# Side-chain replacements in a minibinder against a bacterial nucleotidyltransferase

The target was a bacterial nucleotidyltransferase, or possibly one domain of it. The site comprised a loop, helical surfaces and neighbouring strands, with hydrophobic side chains interspersed among acidic ones.

Target sequence: MKRIHVTSREEVLRILGAALPELRERYGVRRLALYGSFAHGQPGPESDVDLLVELERPLGLVFVDLVYDLERKLGRKVELLTFDTLKFNQEHPRYQEIALNIQRTLTNVETPTR

Starting binder, 94 residues: GEEEEEDDEEDEEDEELEKMVDRLAKSVYYLKKYIKPSSEERKIYIEELFKSFKKVLKLAKKLGKKSFIIKLRKILAQLRSDKGFKIFLNLLNQ

In silico complex, binder last:
């Protein structure tokens, strides 16, 4: 049993960075990025972890299994967007400003350097 | 002979059904976030979603779990498609 419950940007980046090889193998995760309050370093006590993902292949309903896996790893609710959906939203006037702000403020998750 | 007093433990059946229903609820939620109109990938997602709904509904009916059937109906009502909603309602009425 793990009692992980992330409270900082640094914890999220560390945990997800260590998990990237597993996520690539299991789900085809090519790239992962953090945005929102955790990326800005000021998460509240009930903040979701907002993530963007790039996938090598479509997952169908396995996409939801990926969300559950990320929630287990971080101990918080996860909001997961794809980079494809972000691009789509940038092209629509209703969502464009929000999508551009996300693009400007995201933080890539990096595999730990050894 | 089988073990009678523990063979009908409803807590295990309810826990497993609850996980399946929660997954369906999350799948409907992410339909809007994952889905872009007219993509072949989104059509596959929708097809898998309805197959999963049918499977879970059939199991809930077989086990006589009326509360889960009601919960499934509520989850499906969040879908915008009248076609998908009508198909699901037909399954519930069988």
């Amino acid at each position: 049993m793990k009692r992980i419950h992330v409270t900082s940007r640094e914890e999220v980046l560390r945990i997800l960075g260590a998990a990237l090889p597993e996520l690539r193998e299991r789900y085809g995760v090519r790239r992962l990025a953090l945005y929102g309050s955790f990326a800005h370093g000021q998460p509240g006590p009930e903040s979701d972890v907002d993530l963007l993902v790039e996938l090598e292949r479509p997952l169908g309903l396995v996409f939801v299994d990926l969300v559950y896996d990320l929630e287990r790893k971080l101990g918080r609710k996860v909001e997961l967007l794809t980079f494809d959906t972000l691009k789509f939203n940038q092209e629509h006037p209703r969502y464009q400003e929000i999508a551009l702000n996300i693009q400007r403020t995201l933080t890539n998750v990096e595999t730990p350097t050894r | 002979g089988e073990e009678e007093e523990e063979d009908d433990e409803e807590d295990e059946e309810d826990e497993e059904l609850e996980k399946m229903v929660d997954r369906l609820a999350k799948s409907v939620y992410y339909l809007k976030k994952y889905i872009k109109p007219s993509s072949e990938e989104r059509k596959i997602y929708i097809e898998e979603l309805f197959k999963s709904f049918k499977k879970v509904l059939k199991l809930a009916k077989k086990l006589g779990k009326k509360s889960f059937i009601i919960k499934l109906r509520k989850i499906l009502a969040q879908l915008r498609s009248d076609k998908g909603f009508k198909i699901f309602l037909n399954l519930l009425n069988q």

All structures and outcomes were computational predictions, not measurements. Each mutant was compared with the template, the best design up to that point. Below, residues numbered 55 or higher are the target's, and lower numbers are the binder's.

## D22R, K36P and Y45M

The mutant carrying D22R, K36P and Y45M ranked lower than the starting template. On the binder's first helix, R22 lost the aspartate's backbone hydrogen bond to target Y68. In the following loop, P36 kept F88 but left D84. On the second helix, M45 covered G60 and L61 as tyrosine had.

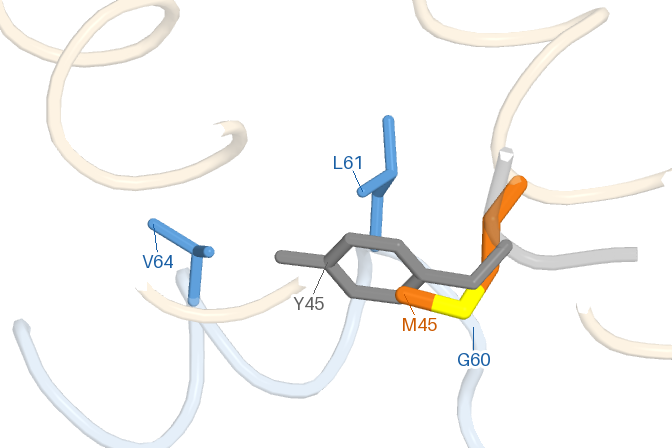
Y45M near target G60, L61 and V64, with the old side chain gray, the new one orange and target residues blue. Dashes in these pictures mark polar contacts in a single prediction; only those that persist from model to model count as bonds in the text.

## R23N, Y30I and Y34N

Together, R23N, Y30I and Y34N were far inferior by the score, and no reliable pose emerged. In the template's first helix, R23 formed a salt bridge with target D65, Y30 lay against F63, V67 and L80, and Y34 contacted F63 and T82. The shorter replacements probably could not reach as far.

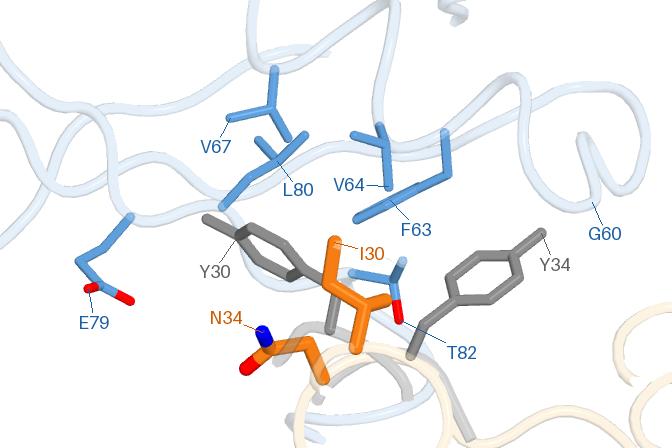
Y30I and Y34N laid onto the template's pose, near target F63, V67, L80 and T82.

## D22R, Y34L and E48S

Combining D22R, Y34L and E48S gave a lower rank. L34 retained target F63 but lost T82 and the hydrogen bond to L59's backbone. S48, on the second helix, touched L61 without bonding to it, and R22 only grazed Y68. These missing hydrogen bonds may have been the cost.

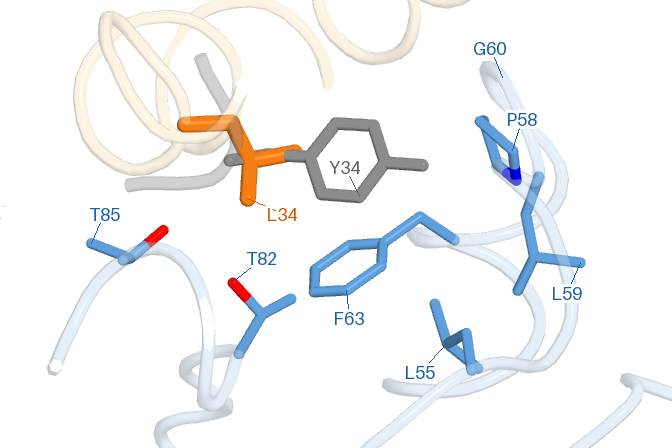
Y34L near target L59, F63 and T82.

## S27W, K33N and Y45W

With S27W, K33N and Y45W, the binder ranked far lower and could not be placed with confidence. Two bulky indoles may have crowded target L61, which S27 had brushed and Y45 had covered. Neutral asparagine also could not reproduce K33's salt bridge with E79.

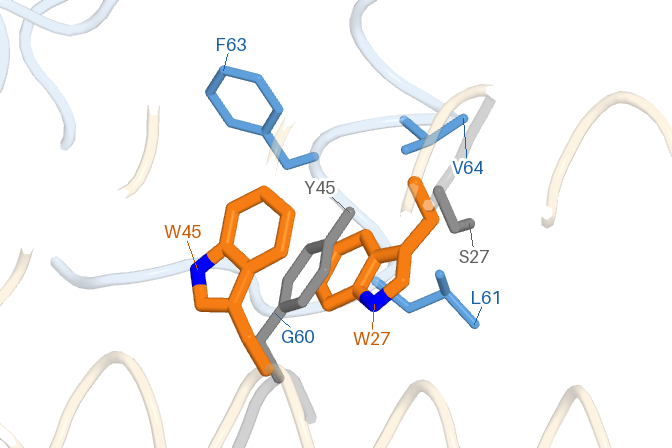
Y45W and S27W near target G60, L61 and V64.

## D22G, Y30E and Y34W

The D22G, Y30E and Y34W mutant was far inferior by the score, its pose uncertain. Y30E exchanged a ring suited to the target's hydrophobic F63, V67 and L80 for a carboxylate, which is costly to bury. Glycine may also have destabilized the helix.

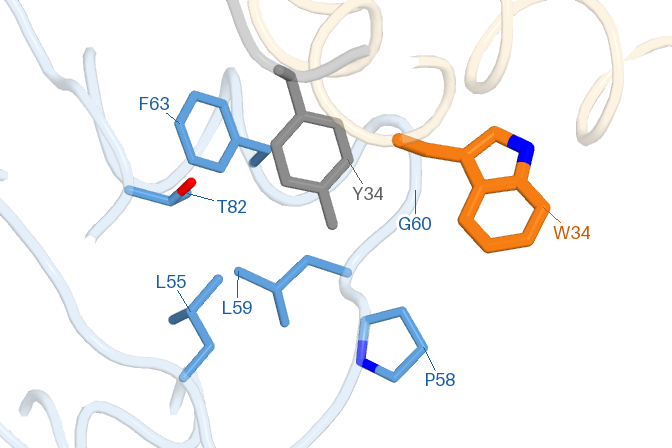
Y34W laid onto the template's pose, near target L59, F63 and T82.

## Y30W, Y45Q and E48K

Introducing Y30W, Y45Q and E48K lowered the rank sharply and left the binding mode unresolved. Tryptophan lacks the hydroxyl with which Y30 could bond to the backbone of target V78 and L80. The other replacements altered two side chains that had rested on L61.

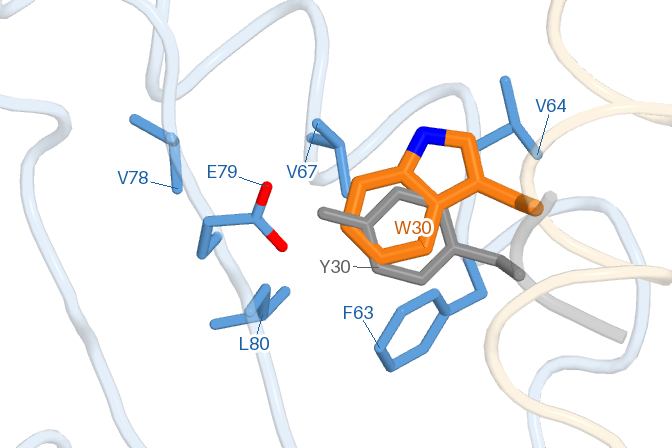
Y30W near target F63, V67, V78 and L80.

## S27G, I35F and E48S

The S27G, I35F and E48S mutant ranked higher and became the template. Loop residue I35 had made no stable contact, whereas F35 lay against target T85 and F88, plausibly adding useful nonpolar burial. S48 touched G60 and L61 and kept the hydrogen bond to L61's backbone. G27 remained marginal, while R23 gained contact with L61 and V64, and K33 lost its bond to T85. No replacement could be credited alone.

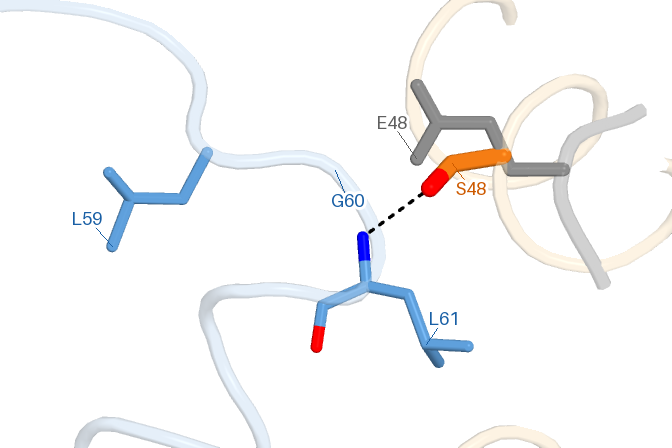
E48S near target L59, G60 and L61.

## R23Q, K33R, F35Y and I44V

R23Q, K33R, F35Y and I44V together ranked far lower. Q23 retained only target V64, giving up L61, Y68 and the D65 salt bridge, and Y35 scarcely reached F88. These losses seemed the likelier cause, since R33 still paired with E79 and V44 still touched P58.

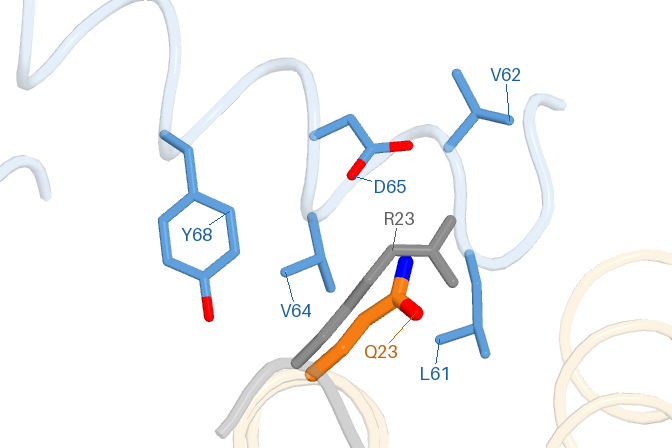
R23Q near target L61, V64, D65 and Y68.

## D22L, Y30W and S52L

By the score, the D22L, Y30W and S52L mutant was far inferior. W30 still met the target's hydrophobic patch but lost the hydrogen bond to L80's backbone, and L22 no longer engaged Y68. Neighbouring R23 and Y29 also lost contacts. New packing between L52 and L61 apparently did not compensate.

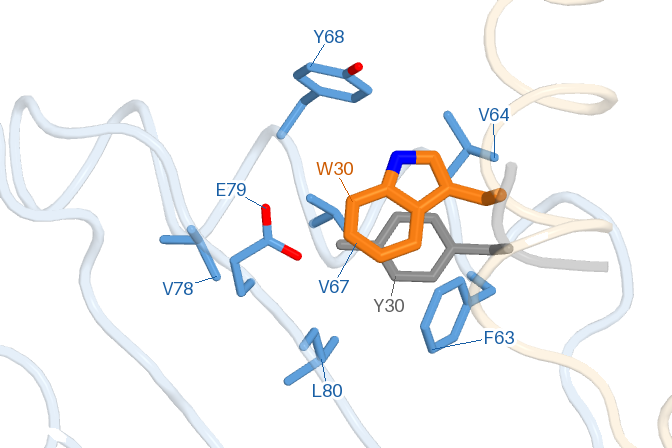
Y30W near target F63, V64, V67 and L80.

## D22P, Y30L, E41S and Y45N

A far lower rank followed D22P, Y30L, E41S and Y45N, with no dependable pose. Proline may have distorted the first helix, and leucine could not supply Y30's side-chain hydrogen bond. Any benefit of removing E41's negative charge from beside target D84 was hidden.

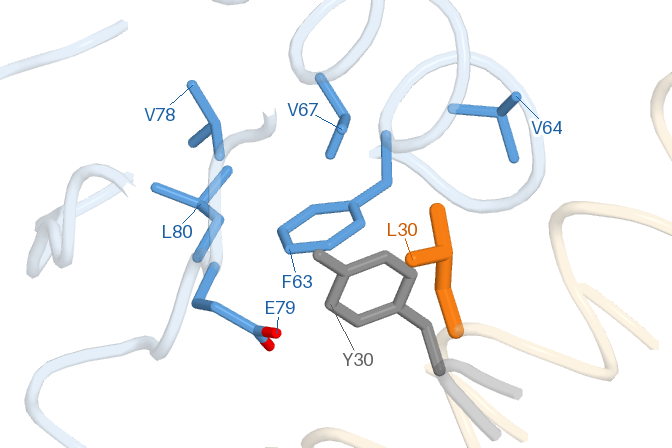
Y30L near target F63, V67 and L80.

## Y34D, K36E and S48E

The mutant with Y34D, K36E and S48E ranked lower. K36E broke a salt bridge with target D84, and D34 lost the tyrosine's light contacts. E48 still bonded to L61's backbone, but P37 left F88. Extra negative charge probably suited this acidic neighbourhood poorly.

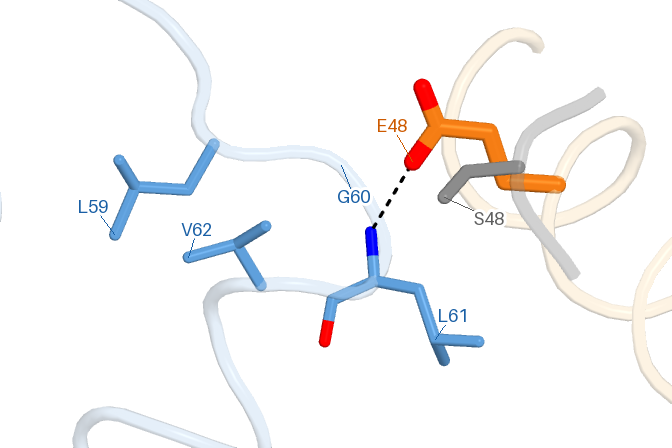
S48E near target G60 and L61.

## K36P, R42K and Y45M

K36P, R42K and Y45M proved superior by the score and were carried forward. P36 traded the D84 salt bridge for packing against target F88, M45 preserved the contacts with G60 and L61, and K42 stayed off the interface. The contacts did not clearly explain the gain. K36P and Y45M had earlier ranked lower alongside D22R, which cast suspicion on that arginine, although the templates differed.

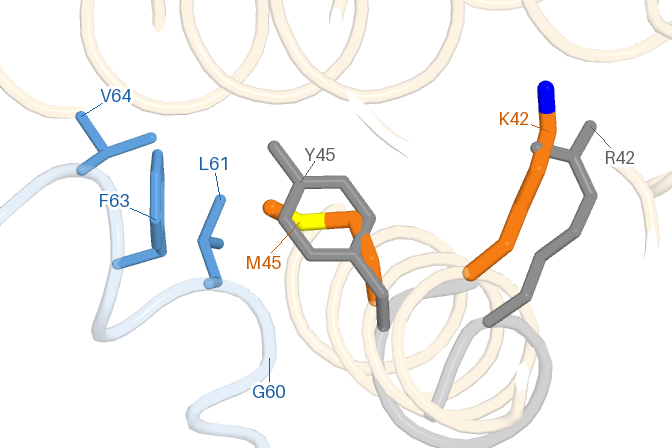
Y45M and R42K, with target G60, L61, F63 and V64.

## Y29R, I44V, M45F and L49A

The combination of Y29R, I44V, M45F and L49A ranked far lower. R29 lost the tyrosine's hydrogen bond to target E79 and formed no salt bridge, despite its complementary charge. Alanine at 49 was too short to cover L61 as leucine had. V44 and F45 kept their partners, but P36 lost F88.

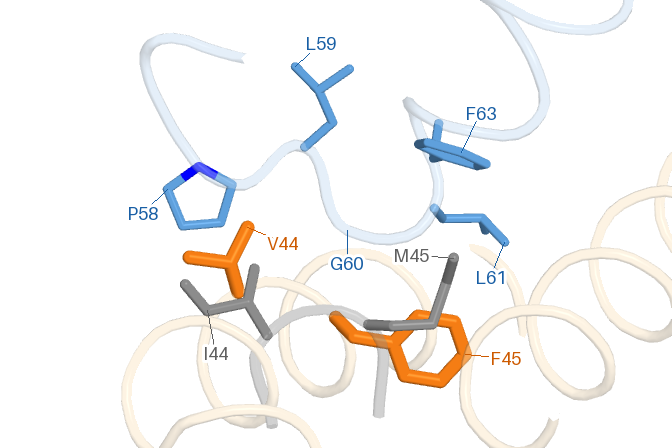
M45F and I44V near target P58, G60 and L61.

## R23F, S48D and S52K

With R23F, S48D and S52K, the design was far inferior by the score. F23 lay across target L61, V64, D65 and Y68, but lost the D65 salt bridge and the backbone hydrogen bond to Y68, suggesting that packing alone was insufficient here. D48 kept its bond to L61 but left G60, while K52 gained contact with L61.

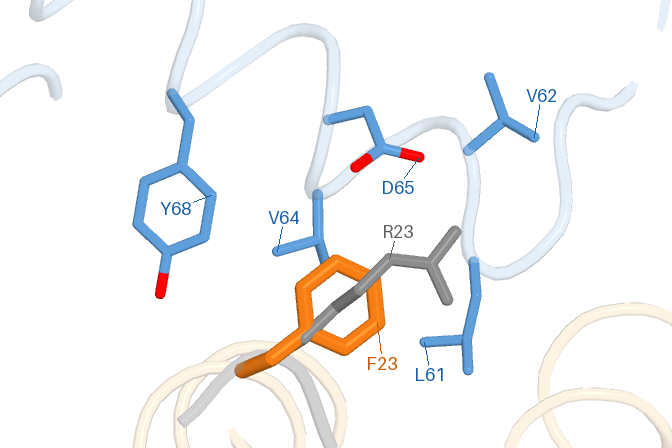
R23F near target L61, V64, D65 and Y68.

## K26E, Y29Q and M45P

K26E, Y29Q and M45P ranked far lower, yielding no trustworthy pose. K26 had lain across target V64 and Y68, and glutamate there may have been repelled by nearby E71. Y29's bond to E79 was also at stake, and proline threatened the second helix.

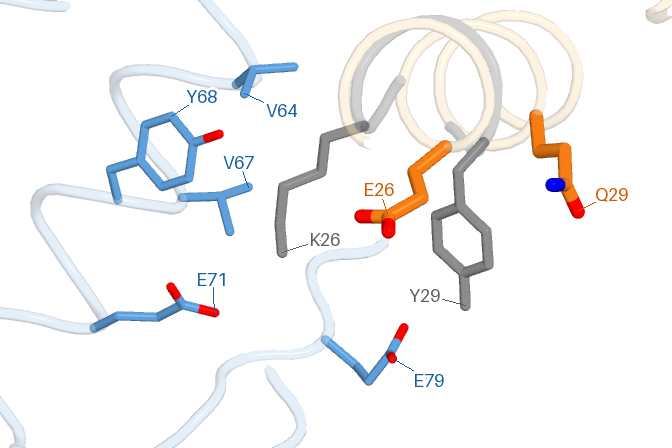
K26E and Y29Q laid onto the template's pose, near target V64, Y68, E71 and E79.

## G27D, E40Y and I44L

The G27D, E40Y and I44L mutant was far inferior by the score, and its placement was unreliable. Aspartate may have forced a charge against target L61 and V64, where glycine had needed little room. The other replacements changed the second helix beside P58.

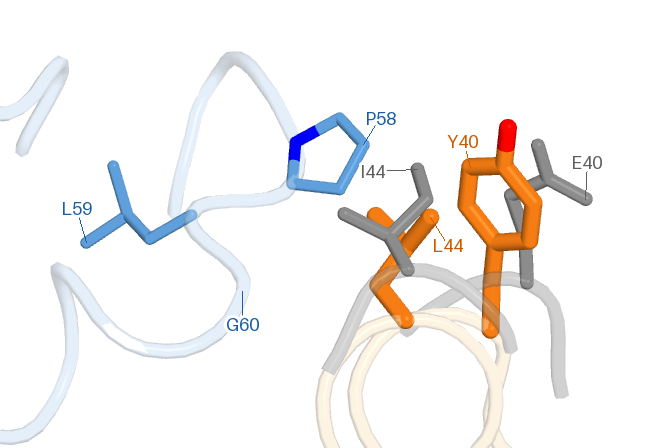
I44L and E40Y near target P58, L59 and G60.

## R23W, Y34H, P36Y and E41N

R23W, Y34H, P36Y and E41N ranked higher and gave the next template. W23 kept arginine's packing on target L61, V64 and Y68, and hydrogen-bonded to D65 and L61's backbone. Unlike phenylalanine, tryptophan offers a side-chain donor as well as a broad ring. H34 preserved bonds to E79 and T85 but left L81, Y36 spread across D84, T85 and F88, and N41 removed a like charge near D84. Y30 lost a bond to V78's backbone. The individual contributions remained unresolved.

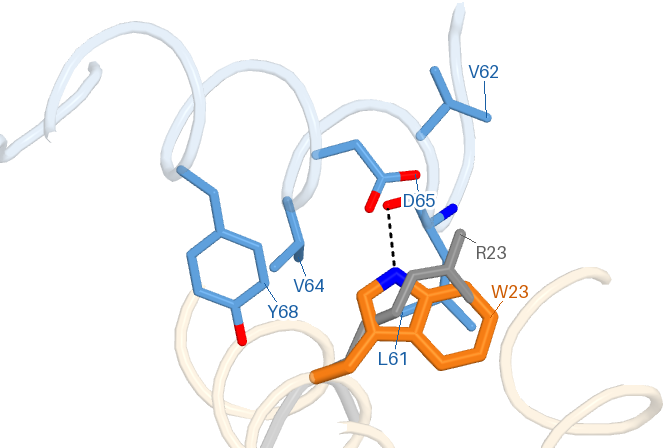
R23W near target L61, V64, D65 and Y68.

## What the predictions favored at this site

That last mutant was the best overall, ranking far higher than the starting design, with a confidently predicted interface.

Final sequence: GEEEEEDDEEDEEDEELEKMVDWLAKGVYYLKKHFYPSSENKKIMIESLFKSFKKVLKLAKKLGKKSFIIKLRKILAQLRSDKGFKIFLNLLNQ

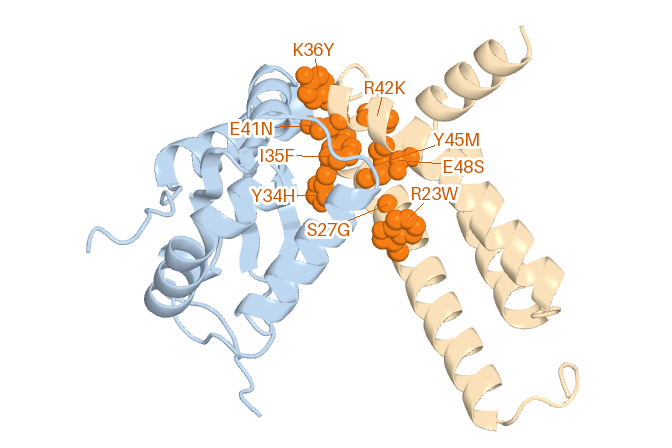
The final complex, with the target pale blue, the binder pale orange and side chains differing from the start as orange spheres.

Because replacements always came in groups, the preferences at each position were inferences. On the first helix, the predictions favored side chains that both packed and hydrogen-bonded: tryptophan or arginine at 23, beside target V64 and D65, and tyrosine at 30, against F63, V67 and L80. D22 bonded to Y68, K26 lay across V64 and Y68, and Y29 and H34 bonded to E79.

In the loop, they favored aromatics at 35 and 36, with F35 finally resting on target F63, and Y36 and P37 on F88. On the second helix, nonpolar I44, M45 and L49 covered the target's P58–L61 loop, while small, polar S48 bonded to its backbone.

The predictions argued against replacing D22 or Y30, placing bulk or charge at 27, putting proline within either helix, and adding acidic residues near the target's carboxylates.